Student: The target is a bacterial MmcQ/YjbR family DNA-binding protein: MDLETIRDFALSFKESSEGFPFDSDTLVFKVAGKMFLLVSLEYNPIKMSLKHLPEKGLDYREQYSSVEGAYHMNKTHWSSVVLDGSIDWETLRSWIQDSHDLVVSSLPKYKQKELRGDA
The starting binder is a nanobody, numbered sequentially along its chain: QVQLVESGGGSVQAGGSLRLSCAASGYTDSILFMAWFRQAPGKGDERVAVILVELGLTNYADSVKGRFTISQDNAKNTVYLQMNSLKPEDTALYYCASISHSNGGFDYDNWGQGTQVTVSS

Tutor: All structures and binding effects here are predictions, and none are measured.

Student: If we make G56->S, S100->F and F106->L in the binder, do we lose affinity?

Tutor: Yes, predicted affinity falls, so the starting design remains our reference. There, binder F106 rests against target E18, G19, P21, V28 and K30, while binder G56 and S100 only graze target Y71 and K30, respectively. The candidate cannot be placed reliably, and no single edit can be blamed.

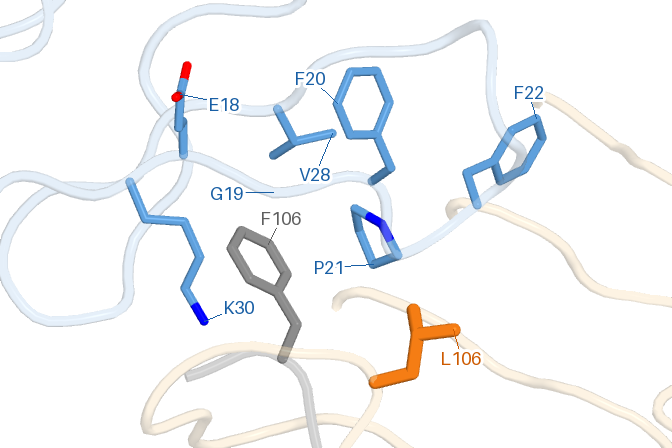
F106->L is laid onto the reference pose near target P21, V28 and K30, with the old side chain gray, the new one orange and target residues blue. These views use one predicted model apiece and draw its polar contacts as dashes; the text goes by what most predictions agree on, which may be fewer bonds.

Student: Is this binder improved by L32->S?

Tutor: It appears so in the predictions, and this becomes the reference. In CDR1, leucine lies against target M35, whereas serine just brushes target K30. Those contacts don't explain the gain, though a smaller side chain may fit more easily.

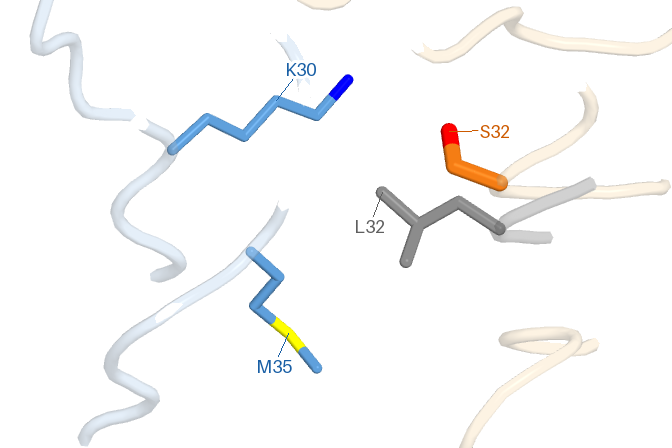
L32->S is shown with target K30 and M35.

Student: Does the binder bind the target better with E54->D and L55->Y?

Tutor: Yes, predicted binding is far better, and both CDR2 edits carry forward. The shorter acid at 54 leaves target K51 and W78 to form a salt bridge with target K34. Tyrosine keeps leucine's packing against target M35 and W78, reaches M73 and hydrogen-bonds to the M35 backbone. The backbone of binder N103 also gains a hydrogen bond to target K30. Either edit, or both, could be responsible.

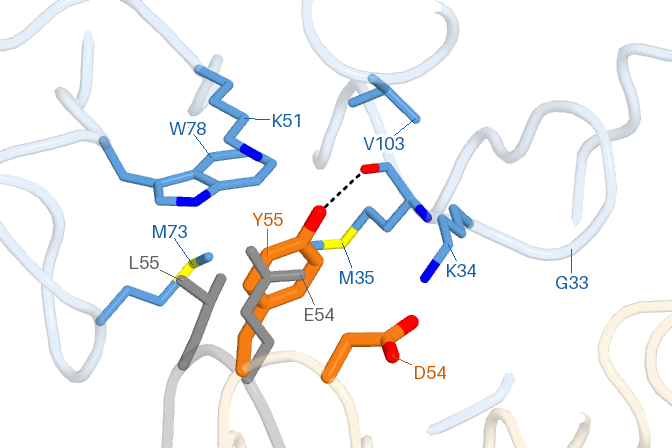
E54->D and L55->Y appear among target K34, M35, K51, M73 and W78.

Student: True or false: F106->N makes this a weaker binder.

Tutor: True, it is predicted to become much weaker. The CDR3 phenylalanine covers the target patch around P21 and V28, and with asparagine no dependable binding arrangement emerges. A small polar amide probably cannot replace that broad nonpolar face.

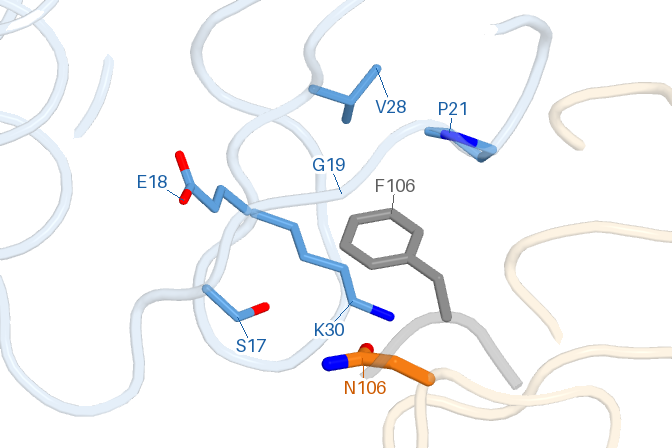
F106->N is overlaid on the reference pose beside target G19, P21 and V28.

Student: If we make N103->G, do we lose affinity?

Tutor: Yes, computed affinity drops. Binder N103 hydrogen-bonds through its backbone to target K30, while glycine makes no lasting contact. Glycine has the same backbone groups, so its flexibility may let CDR3 drift. New packing between binder D54 and target K34 doesn't compensate.

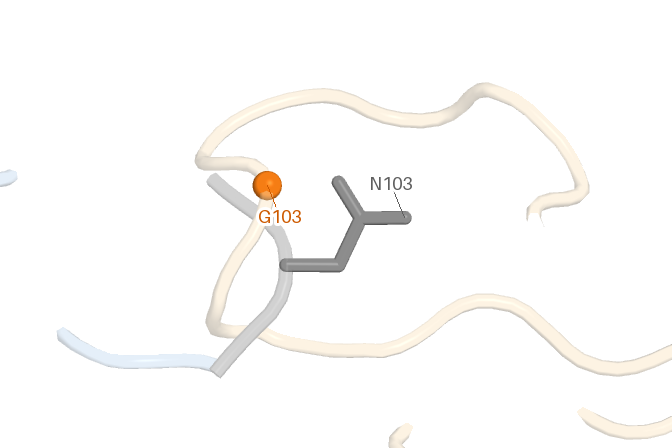
N103->G is shown with no target residue near enough to draw.

Student: Is the binder improved by F33->W and F106->E?

Tutor: It appears not; predicted binding worsens sharply, with no trustworthy placement. In the reference, binder F33 sits against target P21 and F22, and binder F106 also meets P21. Tryptophan may crowd that spot, and glutamate brings charge to a largely nonpolar contact near target E18, but their effects can't be separated.

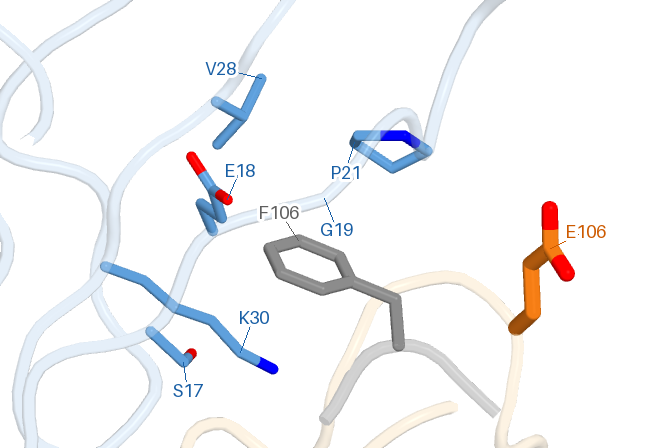
F106->E is laid onto the reference pose near target E18, P21 and K30.

Student: Does it bind better with H101->N and F106->L?

Tutor: No, it is expected to bind far worse, and its position on the target is uncertain. Binder H101 normally lies against target G33 and K34, with a backbone-to-backbone hydrogen bond to G33. Both edits remove rings from CDR3, plausibly costing packing surface.

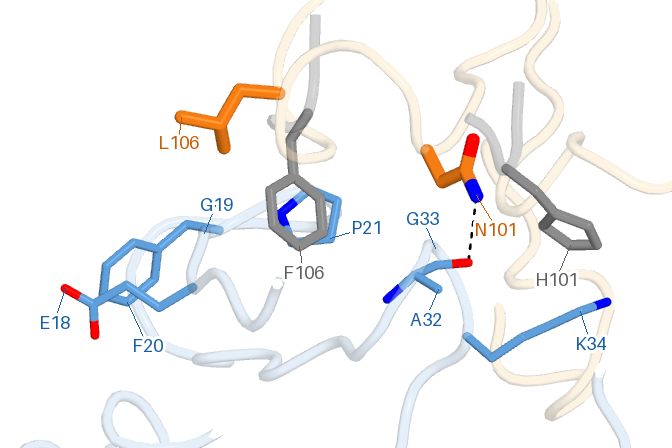
H101->N and F106->L appear with target G19, P21, G33 and K34.

Student: True or false: G105->E weakens binding.

Tutor: True, modelled binding is much weaker, and no clear pose emerges. The backbone of binder G105 hydrogen-bonds to target K30. An acid might seem suited to a nearby lysine, but the loop may need a tight approach or backbone shape that glycine allows.

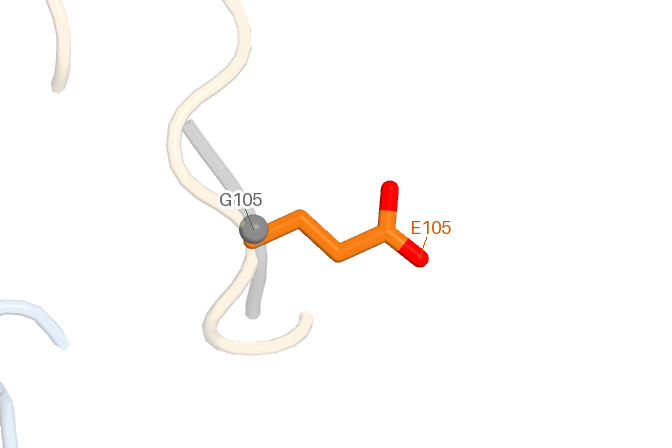
G105->E is shown without target residues, as none lie close enough.

Student: If we make F33->I, do we lose affinity?

Tutor: Yes, predicted affinity falls steeply. Isoleucine at this CDR1 position still touches target P21 but loses F22, and binder N59 loses its hydrogen bond to target D23. A shorter, branched side chain apparently cannot span the proline and phenylalanine as a flat ring does.

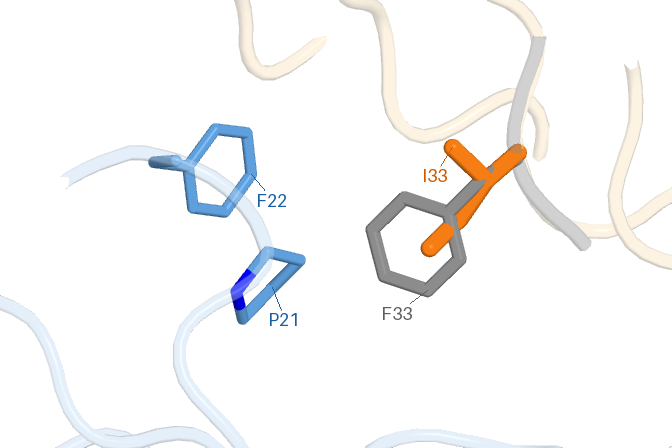
F33->I is shown beside target P21 and F22.

Student: Is the binder improved by L57->W?

Tutor: It appears not; computed binding is far worse. This CDR2 leucine nestles against target F22 and M73. Tryptophan keeps F22 and trades M73 for target T26, L38 and H72, hydrogen-bonding to the histidine. However, binder Y55 loses its hydrogen bond to the target M35 backbone, so the added bulk may displace its neighbours.

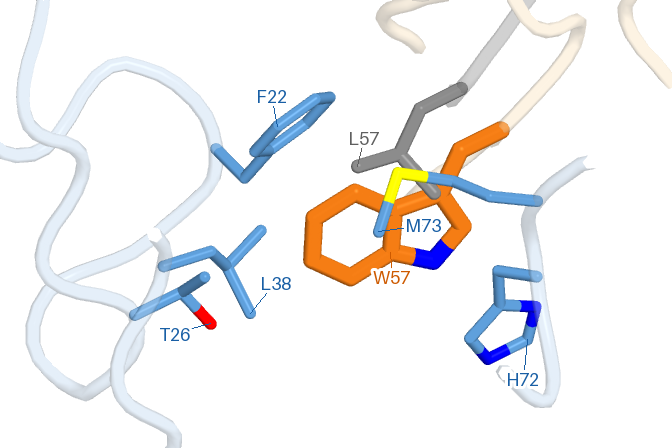
L57->W appears among target F22, T26, L38, H72 and M73.

Student: Does it bind the target better with N59->W?

Tutor: Yes, better by prediction, and this candidate becomes the reference. Like asparagine, tryptophan at this CDR2 position touches target F22 and hydrogen-bonds to D23, but it also packs against D23. The indole seems to add surface while still offering a hydrogen-bond donor. Elsewhere, binder S32 and R47 gain hydrogen bonds to the backbones of target G33 and F20, respectively, and binder L57 reaches target H72.

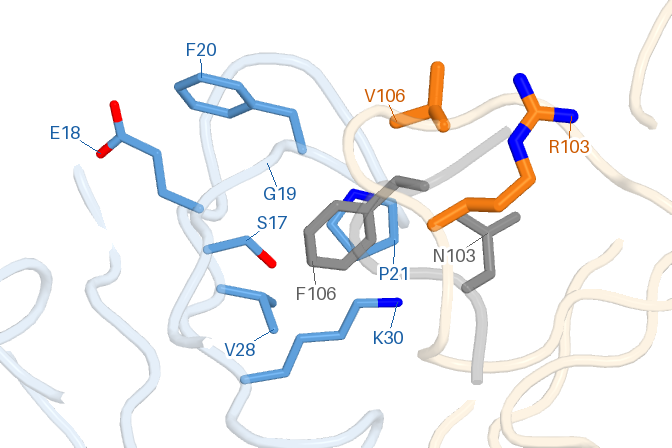
F106->V and N103->R are overlaid on the reference pose near target P21, V28 and K30.

Student: Before carrying N59->W forward, consider the candidates that precede it, made while the reference still has N59. True or false: I99->L, N103->R and F106->V weaken binding.

Tutor: True, predicted binding is much weaker, with no reliable placement. Binder I99 only skims target K30, and the backbone of binder N103 hydrogen-bonds to it. Valine offers much less surface than binder F106, making it a plausible but unproven cause.

Student: If we make F33->Y and G104->T in that same reference, do we lose affinity?

Tutor: Yes, modelled affinity falls greatly, and the pose is unresolved. Tyrosine adds a hydroxyl to the ring that meets target P21 and F22. Threonine adds branching where the backbone of binder G104 hydrogen-bonds to target S17. Either could disturb the fit.

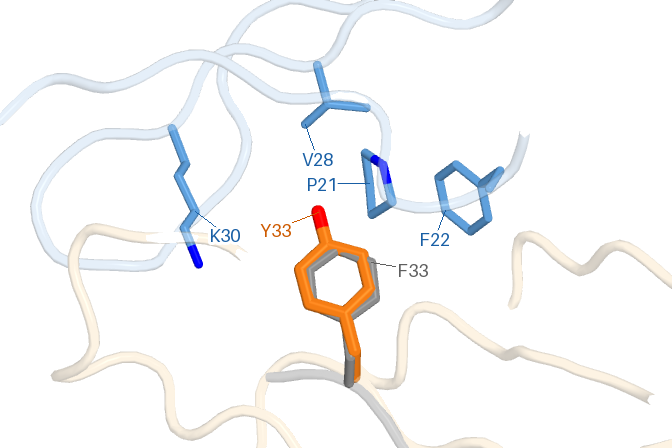
F33->Y is shown with target P21, F22, V28 and K30.

Student: So what does the reference carry once N59->W follows those candidates?

Tutor: Its predicted gain adds N59->W to L32->S, E54->D and L55->Y.

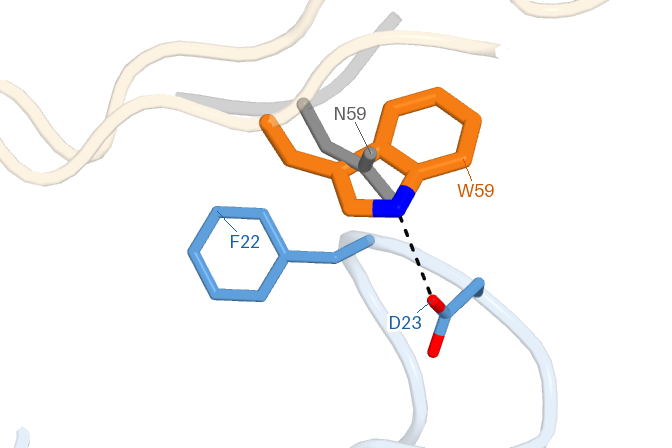
N59->W is shown beside target F22 and D23.

Student: Is this binder improved by S32->Y?

Tutor: It appears not; predicted binding worsens greatly. Serine hydrogen-bonds to the target G33 backbone. Tyrosine instead spreads over target K30, G33, K34 and M35 and bonds to the M35 backbone. Binder Y55 loses its own bond there and its contact with target M73, while binder H101 stops packing against target G33. As with leucine, a large residue here probably crowds the interface.

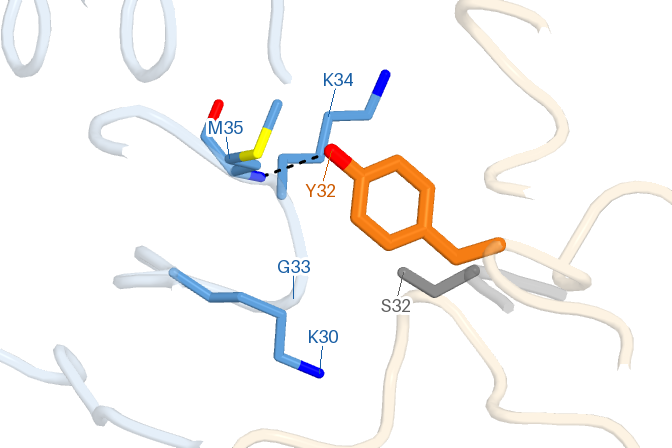
S32->Y appears with target K30, G33, K34 and M35.

Student: Does it bind better with D54->W and G104->W?

Tutor: No, far worse in the predictions, with no convincing pose. Tryptophan cannot replace the salt bridge from binder D54 to target K34, and at 104 it may disturb the backbone hydrogen bond to target S17. Which matters more is unknown.

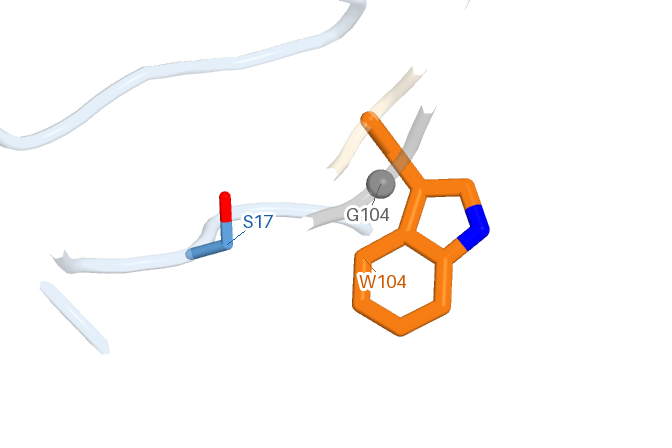
G104->W is shown beside target S17.

Student: True or false: S30->N, Y55->L and G104->H make it a weaker binder.

Tutor: False, it is predicted to become stronger, and all three edits are kept. Binder H104 retains the backbone bond to target S17 and adds packing and a hydrogen bond with target E15. Binder L55 holds target M35 and W78 but gives up M73 and tyrosine's hydrogen bond. Binder position 30 makes no stable contact either way.

Binder S32 now also packs against target G33, while binder R47, W59 and Y108 lose hydrogen bonds to target F20, D23 and P21, respectively. The histidine may outweigh those losses, but no candidate isolates it.

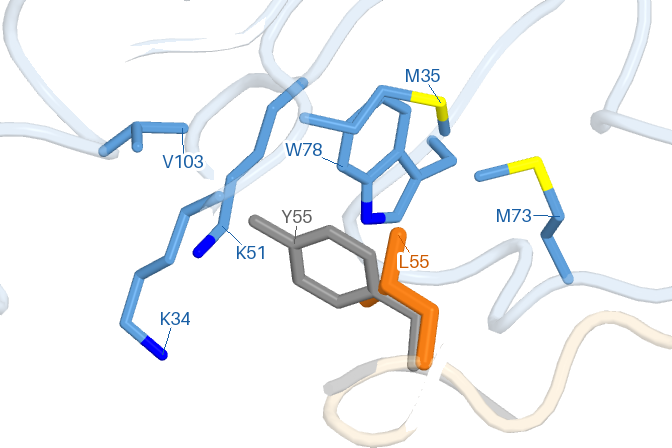
Y55->L appears among target K34, M35, M73 and W78.

Student: If we make F106->L alone, do we lose affinity?

Tutor: Yes, predicted affinity falls a long way. Leucine still meets target E18, G19, P21, V28 and K30, losing only S17, and binder R47, W59 and S100 even gain hydrogen bonds. The contacts hardly explain so large a loss; the flat ring probably fills this patch more snugly.

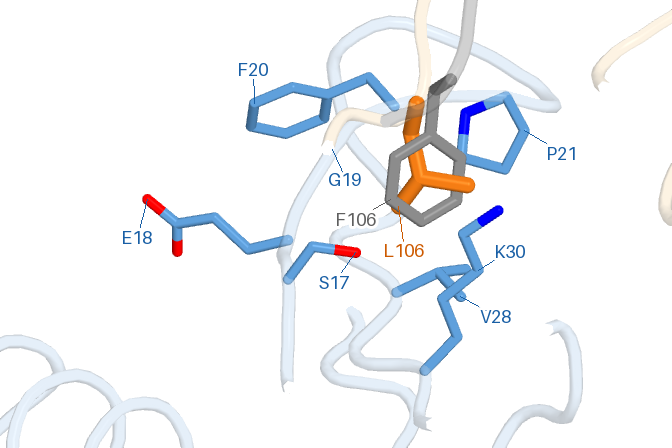
F106->L is shown with target S17, E18, G19, P21, V28 and K30.

Student: Which design is best overall?

Tutor: The one carrying S30->N, L32->S, E54->D, N59->W and G104->H, with position 55 back to leucine. Its interface is modelled with confidence, and it is predicted to bind far better than the start: QVQLVESGGGSVQAGGSLRLSCAASGYTDNISFMAWFRQAPGKGDERVAVILVDLGLTWYADSVKGRFTISQDNAKNTVYLQMNSLKPEDTALYYCASISHSNHGFDYDNWGQGTQVTVSS

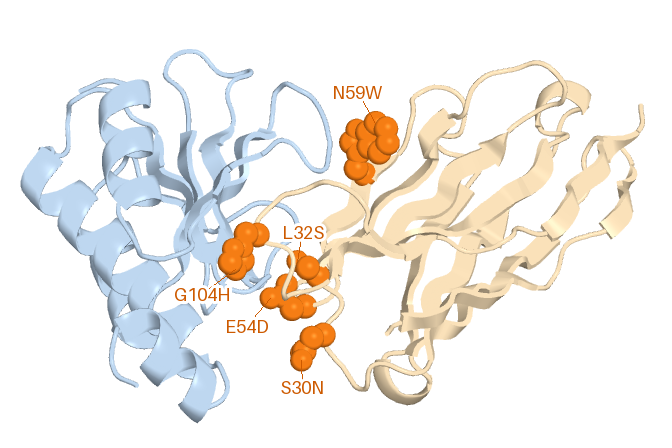
The whole final complex shows the target in pale blue and the binder in pale orange, with side chains that differ from the start as orange spheres.

Student: What does this target want from a binder?

Tutor: The predictions favor phenylalanine at binder 106, over target P21, V28 and K30, and at binder 33, against target P21 and F22. Every candidate replacing either fares worse. Binder V50, L57 and W59 surround target F22, while binder R47 hydrogen-bonds to the backbone there.

Around target M35 and W78, they favor nonpolar packing from binder L52 and L55, with binder D54 pairing with target K34 and a small serine at binder 32. In CDR3, they favor preserving the backbone hydrogen bonds of binder 101 and 103 to 105, keeping N103 and G105, with H104 a possible help near target E15.

They argue against bulk at binder 32, tryptophan at 57 and glutamate at 105. At 32 and 57, a larger side chain touches more of the target but costs its neighbours their contacts.